Biochemist: The target is a phage tail assembly protein from Cyanophyceae.

Target sequence: MSEDFRSEFPFTLPRGLLDDQGQLHKKGMMRLATARDEMAVQNDSRVQENPAYGVLVMLARVITRLGTLAPLTPELLESLFTRDIGYLRELYNRLNQQGNAHIPAQCPYCSNQFAVELALSGES

Starting minibinder sequence: SFENEVKKILNLYAFLKKYENFKNYTRREIEEAIERGASEEEIEEILEDFGEHLKHMIEEFRRAQ

Folding the sequences together gives this model.
């Protein structure tokens, strides 16, 4: 089977999300984002008040599975360690902007970290 | 007050229950890793992750008291 194309991509969080019952959730799936997802993020009232919340709203939309957790909401993702958020942002960027190898790597919060984070993540 | 004391005891029970479950999860993960022939480094990573989560749990517990 030459099935290199896919619409969902597996991932494993570096730290994982520990739920209130003491279960750790590290493995998940992320789908590609659409324009509808971007519109939903822009229209979210929490994002309009604090644009930084947009990463959580988008991740909650595009992560289709994280362990056995349901529902996956931005509020649930607030519990992630920053290392896990950084990992997920890099994965998101790779999946949704990978066709543009020349997309600027400048991040408002972590300029040049993408290249370094990829090297550290790739070593695992 | 009596209500404050009861609340502190309930918080302690919740913390201990969460800790016990997480400890058992981590033990199973380590046992499975050993069965796979995991390296010493892989097992150390599991323990490091356990420690980081535990540190966070303790901080949350302190704030709830």
């Amino acid at each position: 089977m030459s099935e290199d194309f896919r619409s969902e991509f597996p991932f494993t969080l570096p730290r994982g999300l520990l739920d209130d019952q003491g279960q750790l959730h590290k493995k998940g799936m992320m789908r590609l984002a659409t324009a509808r997802d971007e519109m939903a993020v822009q229209n979210d009232s929490r994002v309009q008040e604090n644009p930084a919340y947009g990463v959580l709203v988008m991740l909650a939309r595009v992560i289709t599975r994280l362990g056995t957790l349901a529902p996956l909401t931005p509020e649930l993702l607030e519990s992630l360690f920053t290392r896990d958020i950084g990992y997920l942002r890099e994965l998101y960027n790779r999946l949704n902007q990978q066709g543009n190898a020349h997309i600027p790597a400048q991040c408002p919060y972590c300029s040049n970290q993408f290249a370094v984070e990829l090297a550290l993540s790739g070593e695992s | 007050s009596f209500e404050n004391e009861v609340k502190k005891i309930l918080n302690l029970y919740a913390f201990l229950k969460k800790y016990e479950n997480f400890k058992n999860y981590t033990r199973r993960e380590i046992e499975e890793a050993i069965e796979r022939g995991a390296s010493e480094e892989e097992i150390e990573e599991i323990l490091e992750d356990f420690g980081e989560h535990l540190k966070h749990m303790i901080e949350e517990f302190r704030r709830a008291q």

Structural biologist: Every structure and binding outcome here comes from computation, not experiment.

Biochemist: Binder H53, on helix 2, hydrogen-bonds to the backbone of target R15 and G16 and rests against L18, L24 and F81. Does H53V lose or gain affinity relative to the starting design?

Structural biologist: It loses a great deal of predicted affinity. Valine still touches target L18 and F81, but both hydrogen bonds and the L24 contact go, and binder F22 leaves target L18. A short, nonpolar side chain probably cannot replace a ring that both packs and bonds.

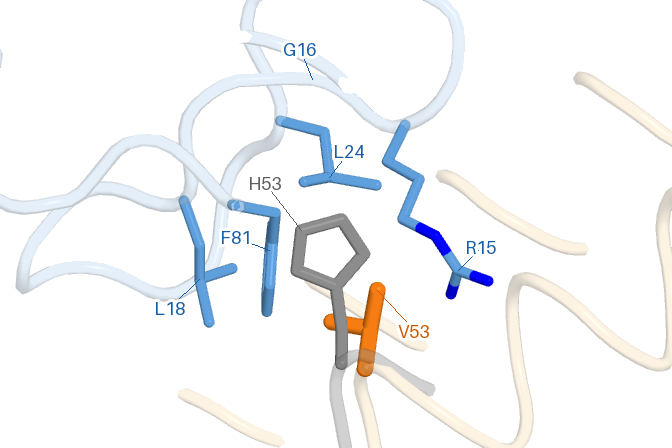
H53V beside target R15, G16, L18, L24 and F81, with the old side chain gray, the new one orange and target residues blue. These views use one predicted model apiece and draw its polar contacts as dashes; the description keeps to bonds found in a majority of the models.

Biochemist: Binder N21, on helix 1, hydrogen-bonds to the backbone of target Q21 and touches G22. Could N21G give a tighter hold?

Structural biologist: Yes, the predicted hold is tighter, making this the best design so far. Glycine only grazes target Q21, G22 and Q23. Binder R28 gains a hydrogen bond to target Q23, while binder H53 loses its bond to target G16. Removing the side chain may let helix 1 settle more comfortably.

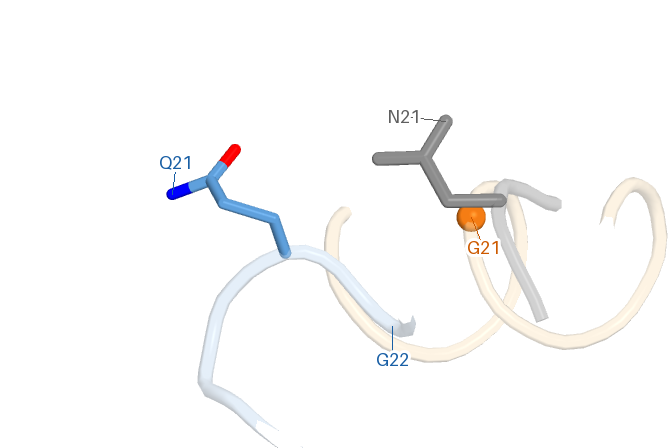
N21G with target Q21 and G22.

Biochemist: Binder F22, on helix 1, lies against target L18, G22 and L24, sharing a backbone-to-backbone hydrogen bond with G22. With N21G carried forward, would ordering F22K give me a better binder?

Structural biologist: No, it is predicted to be far worse, with no reliable bound arrangement. Putting a charge against two target leucines is probably costly.

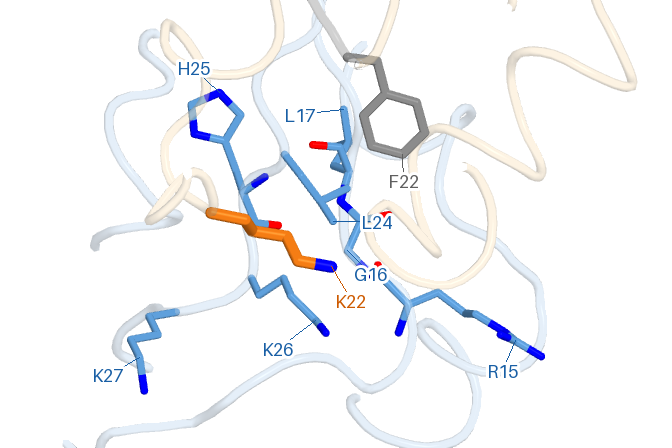
F22K overlaid on the earlier pose, with target R15, G16, L17, L24 and K26.

Biochemist: Binder Y25, on helix 1, contacts target Q23 and L24. Does the Y25F mutant bind less well than the best design so far?

Structural biologist: No, it is predicted to bind about as well. Phenylalanine keeps both contacts, suggesting that the hydroxyl adds little in this design. Tyrosine stays.

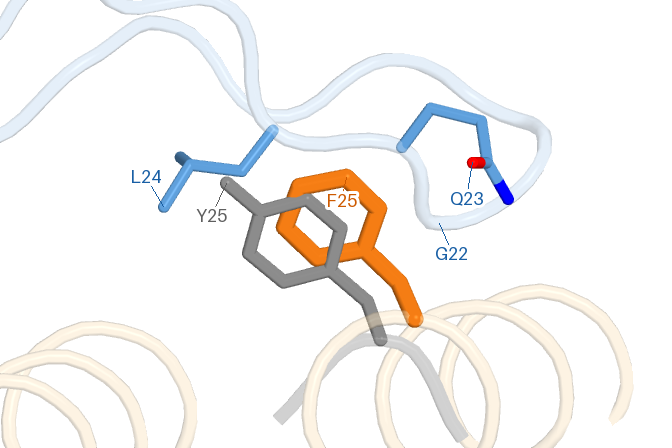
Y25F with target G22, Q23 and L24.

Biochemist: Binder K18, on helix 1, leans on target L18 and D20, while binder F22 covers target L18, G22 and L24. Does K18N/F22S lose or gain affinity?

Structural biologist: Its computed affinity falls steeply, and the binder cannot be placed with confidence. Two shorter, polar side chains probably leave the target's leucines uncovered, though I cannot divide the blame.

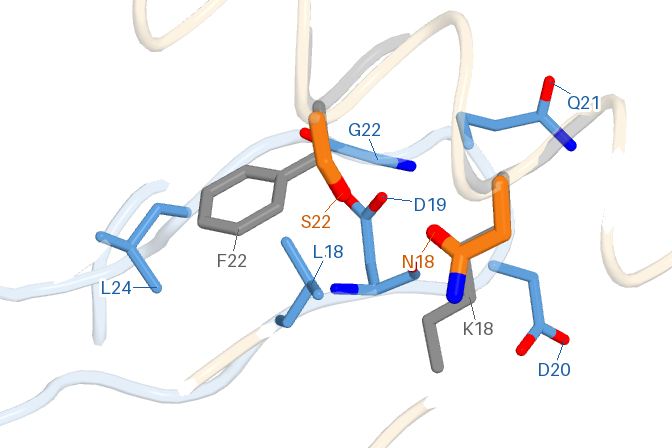
K18N/F22S overlaid on the earlier pose, with target L18, D20, G22 and L24.

Biochemist: Binder G21 skims target Q21, G22 and Q23, and binder E52, on helix 2, rests against target R15. Could G21S/E52H tighten the hold?

Structural biologist: No, the modelled hold is far looser, without a dependable pose. Serine might crowd the target, or histidine might suit its arginine less than glutamate does; the pair leaves that unresolved.

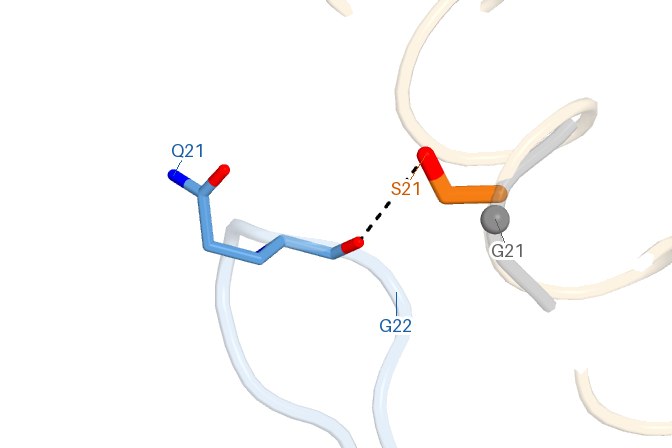
G21S with target Q21 and G22.

Biochemist: On helix 1, binder K18 touches target L18 and D20, and binder R28 hydrogen-bonds to target Q23. Would K18L/R28M give me a better binder than I have now?

Structural biologist: No, a much worse one is predicted, and its placement is uncertain. Methionine cannot reproduce arginine's hydrogen bond, and leucine removes a positive charge near target D20. Either could matter.

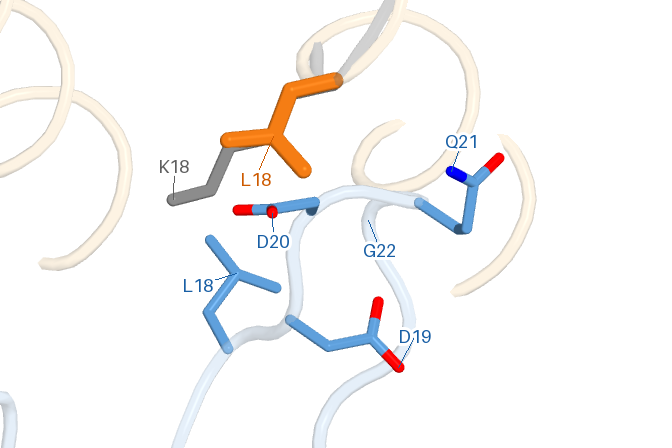
K18L overlaid on the earlier pose, with target L18 through G22.

Biochemist: Binder F22 meets target L18 and L24 and bonds to G22 through its backbone. Does F22P bind less well than the best design so far?

Structural biologist: Yes, far less well in the prediction, which finds no convincing pose. Proline removes the aromatic ring and may also distort helix 1.

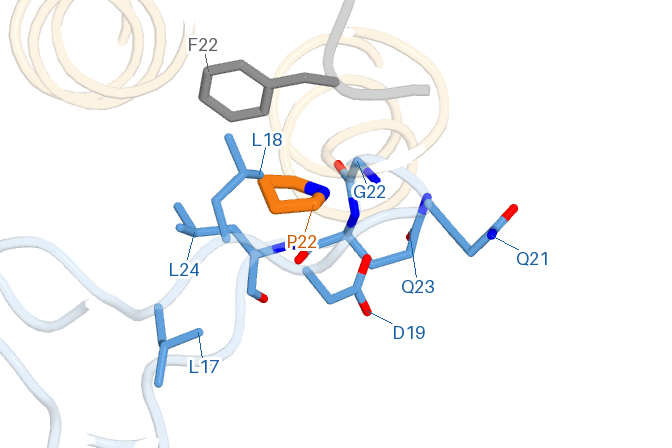
F22P overlaid on the earlier pose, with target L18, G22, Q23 and L24.

Biochemist: Binder G21 only brushes the target, while its neighbour F22 sits on target L18, G22 and L24. Does G21N/F22L lose or gain affinity?

Structural biologist: It loses much of its predicted affinity. The restored asparagine regains its bond to target Q21's backbone, but leucine hardly reaches target L18 and G22. Binder Y25 and R28 both let go of target Q23, and a new salt bridge from binder E29 to target K26 does not compensate. Undoing N21G and losing the ring may both contribute.

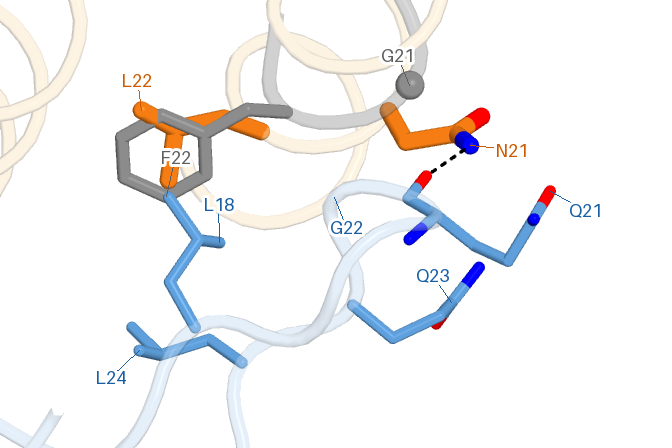
G21N/F22L with target L18, Q21, G22, Q23 and L24.

Biochemist: Binder F22 and H53 share target L18 and L24, and the histidine also touches target F81 and R15, bonding to the latter's backbone. Could F22Y/H53Y give a tighter hold?

Structural biologist: No, a far looser hold is expected, and no trustworthy pose emerges. Both side chains grow, so crowding is plausible, but neither mutation can be singled out.

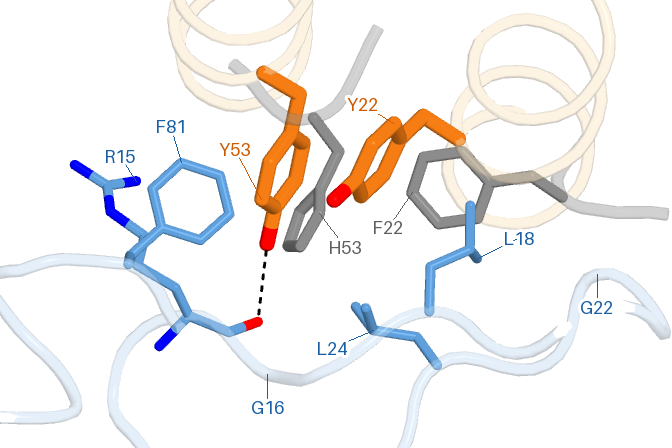
F22Y/H53Y with target R15, G16, L18, G22, L24 and F81.

Biochemist: Binder E45, on helix 2, makes no lasting contact with the target. Would ordering E45A give me a better binder?

Structural biologist: No, the prediction is a roughly equivalent binder, so the mutation is not kept. Alanine makes no consistent contact either, and the glutamate's charge seems to matter little.

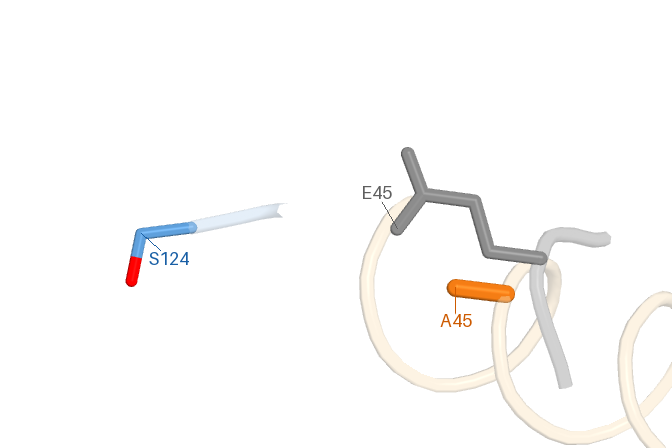
E45A with target S124.

Biochemist: Binder H56, on helix 2, lies against target F81, while binder E45 has no regular partner. Does E45N/H56R bind less well than the best design so far?

Structural biologist: No, it is predicted to bind better, and both mutations carry forward. Binder R56 keeps the contact with target F81 and adds a hydrogen bond to target S79's backbone, while binder H53 regains its bond to target G16. Binder N45 has no stable contact. Arginine's reach is a plausible explanation, although the pair does not isolate it.

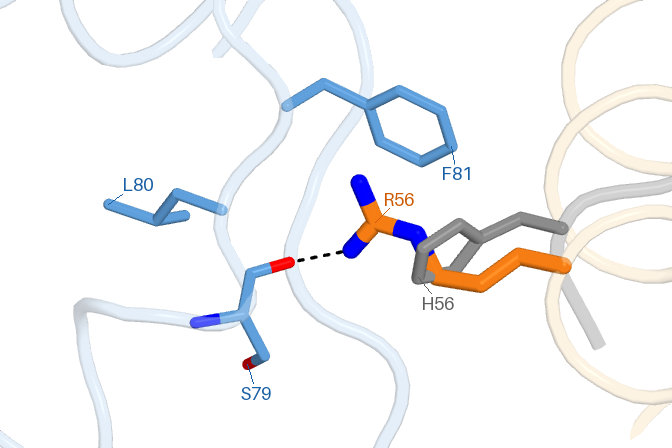
H56R with target S79, L80 and F81.

Biochemist: Binder H53 now bonds to the backbone of target R15 and G16 and nestles among R15, L18, L24 and F81. Does H53Y alone lose or gain affinity?

Structural biologist: Predicted affinity drops sharply. Tyrosine keeps the packing and the bond to target G16 but loses the one to R15. Binder E29 and E52 gain salt bridges to target K26 and R15, respectively. With so much retained, the contacts explain the drop only partly; histidine's size and bonding geometry probably fit better.

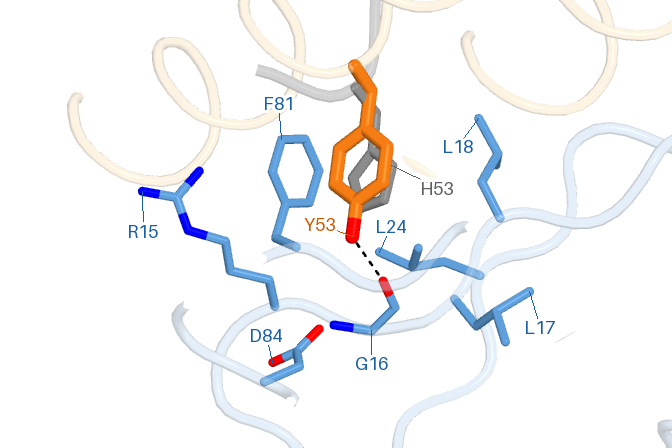
H53Y with target R15, G16, L18, L24 and F81.

Biochemist: Binder K18 contacts target L18 and D20, and binder E52 now touches target R15 and F81. Could K18A/E52R tighten the hold?

Structural biologist: No, the computed hold is much looser, with no well-defined pose. Alanine may give up lysine's packing, and the new arginine may repel target R15, but their effects are not separated.

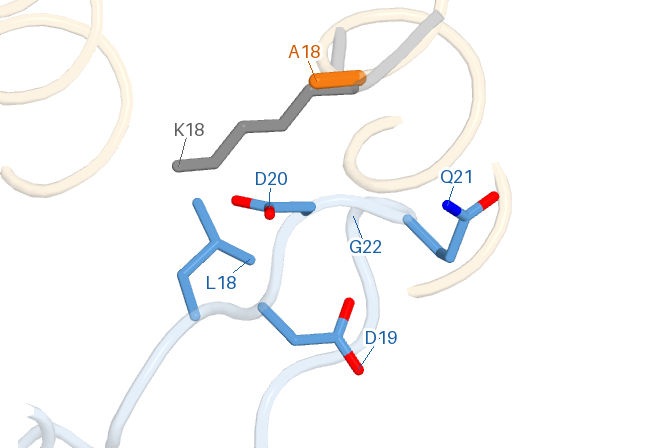
K18A overlaid on the earlier pose, with target L18 through G22.

Biochemist: Binder R56 rests on target F81 and bonds to the backbone of S79. Would R56M give me a better binder?

Structural biologist: No, a worse one is predicted. Methionine still meets target F81 but cannot bond to S79, and binder H53 stops packing against target R15. This suggests that arginine's polar tip contributes beyond its nonpolar stem.

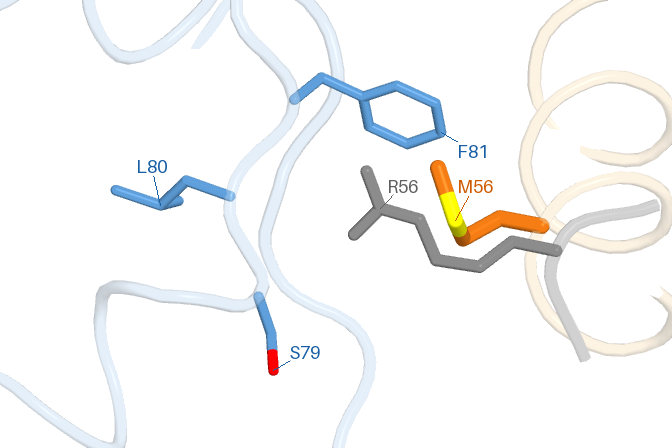
R56M with target S79, L80 and F81.

Biochemist: Binder D49, on helix 2, forms salt bridges with target R15 and K26. Does D49T bind less well than the best design so far?

Structural biologist: No, it binds better in the model, so D49T is kept. Threonine hydrogen-bonds to target R15 and packs against it. Binder N45 now bonds to that arginine too, although binder H53 no longer packs against it, and binder E29 bridges to target K26. Both target charges thus find new partners, which may outweigh the lost bridges.

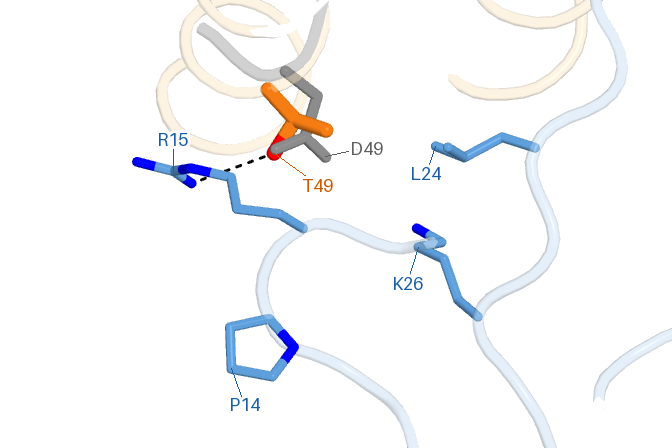
D49T with target P14, R15, L24 and K26.

Biochemist: Binder Y25 lies along target Q23 and L24 and now hydrogen-bonds to the L24 backbone. Does Y25A lose or gain affinity?

Structural biologist: It loses predicted affinity. Alanine gives up those contacts and just grazes target G22. Since phenylalanine is tolerated in an earlier design, the missing ring is probably the main cost.

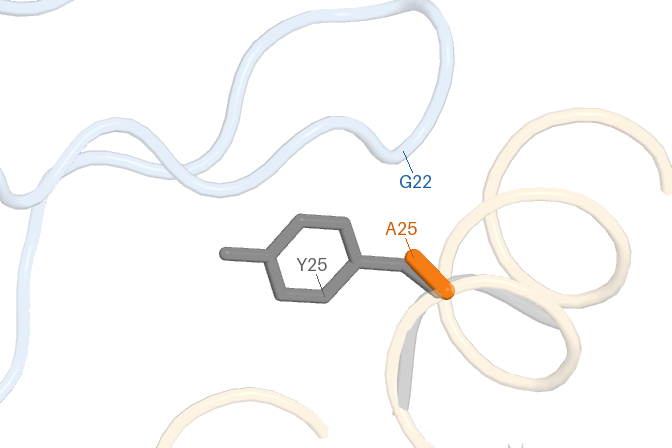
Y25A with target G22, the previous binder overlaid on the new pose.

Biochemist: Binder N45 hydrogen-bonds to target R15. Could N45W give a tighter hold?

Structural biologist: No, the predicted hold is far looser, and the pose is unreliable. Earlier designs tolerate glutamate or alanine without that bond, so tryptophan's bulk may be the larger problem.

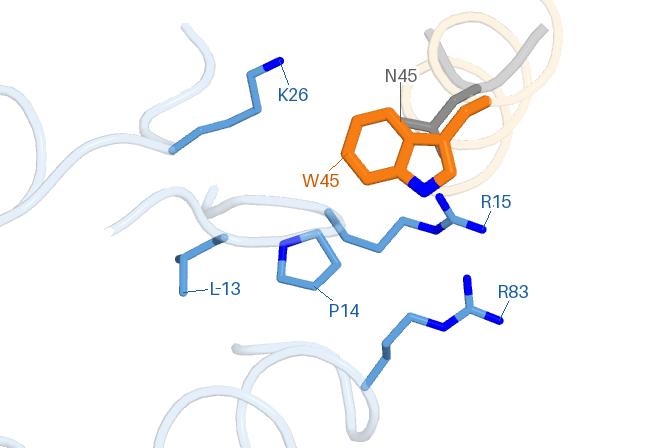
N45W overlaid on the earlier pose, with target L13, P14, R15, K26 and R83.

Biochemist: On helix 1, binder F22 covers target L18, G22 and L24, and binder E29 pairs with target K26. Would ordering F22Y/E29D give me a better binder?

Structural biologist: No, it is expected to be far worse, with no credible bound arrangement. The added hydroxyl may fit poorly against the target's leucines, or aspartate may fall short of its lysine. Both mutants containing F22Y fare badly, but each carries a second mutation.

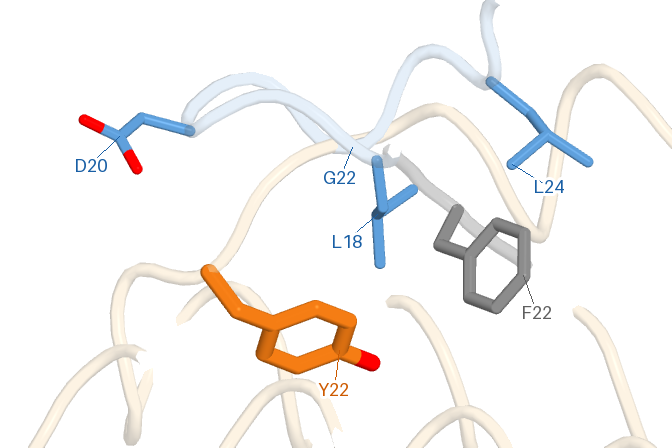
F22Y overlaid on the earlier pose, with target L18, D20, G22 and L24.

Biochemist: Which design is best overall?

Structural biologist: The one carrying N21G/E45N/D49T/H56R. It is predicted to bind far better than the starting design, and its interface is modelled with confidence.

Final sequence: SFENEVKKILNLYAFLKKYEGFKNYTRREIEEAIERGASEEEIENILETFGEHLKRMIEEFRRAQ

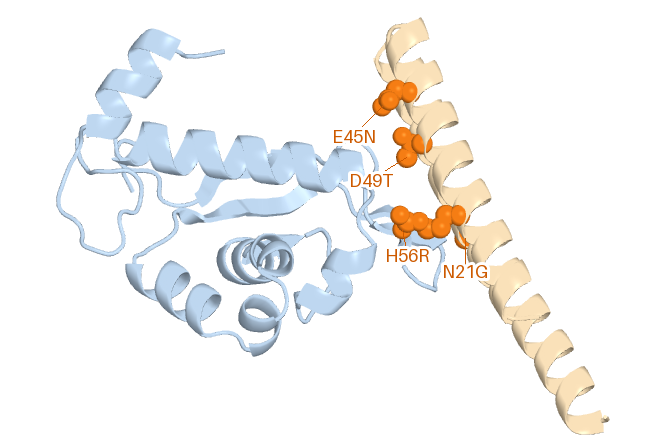
The final complex, with the target pale blue, the binder pale orange and side chains that differ from the start as orange spheres.

Biochemist: What does this target want from a binder?

Structural biologist: The predictions favor close-fitting rings over the nonpolar surface of target L18, L24 and F81. Binder F22 and H53 are central, the histidine also bonding to the backbone of target R15 and G16. An aromatic ring at binder position 25 extends that cover, binder K18 and M57 add packing against target L18, and glycine is preferred at binder position 21.

Around this core, they favor well-placed polar partners: binder R56 for target S79's backbone, binder T49 and N45 for target R15, binder R28 for target Q23, and binder E29 for target K26. Binder E52 rests against target R15 and F81. The case for binder K18, R28, E29 and E52 is less certain, because they change only in double mutants, and M57 is never varied.

On the binder, the predictions disfavor lysine or proline at 22, valine or tyrosine at 53, alanine at 25, tryptophan at 45 and methionine at 56. They favor preserving the core's fit and its hydrogen bonds to the target backbone over simply adding salt bridges.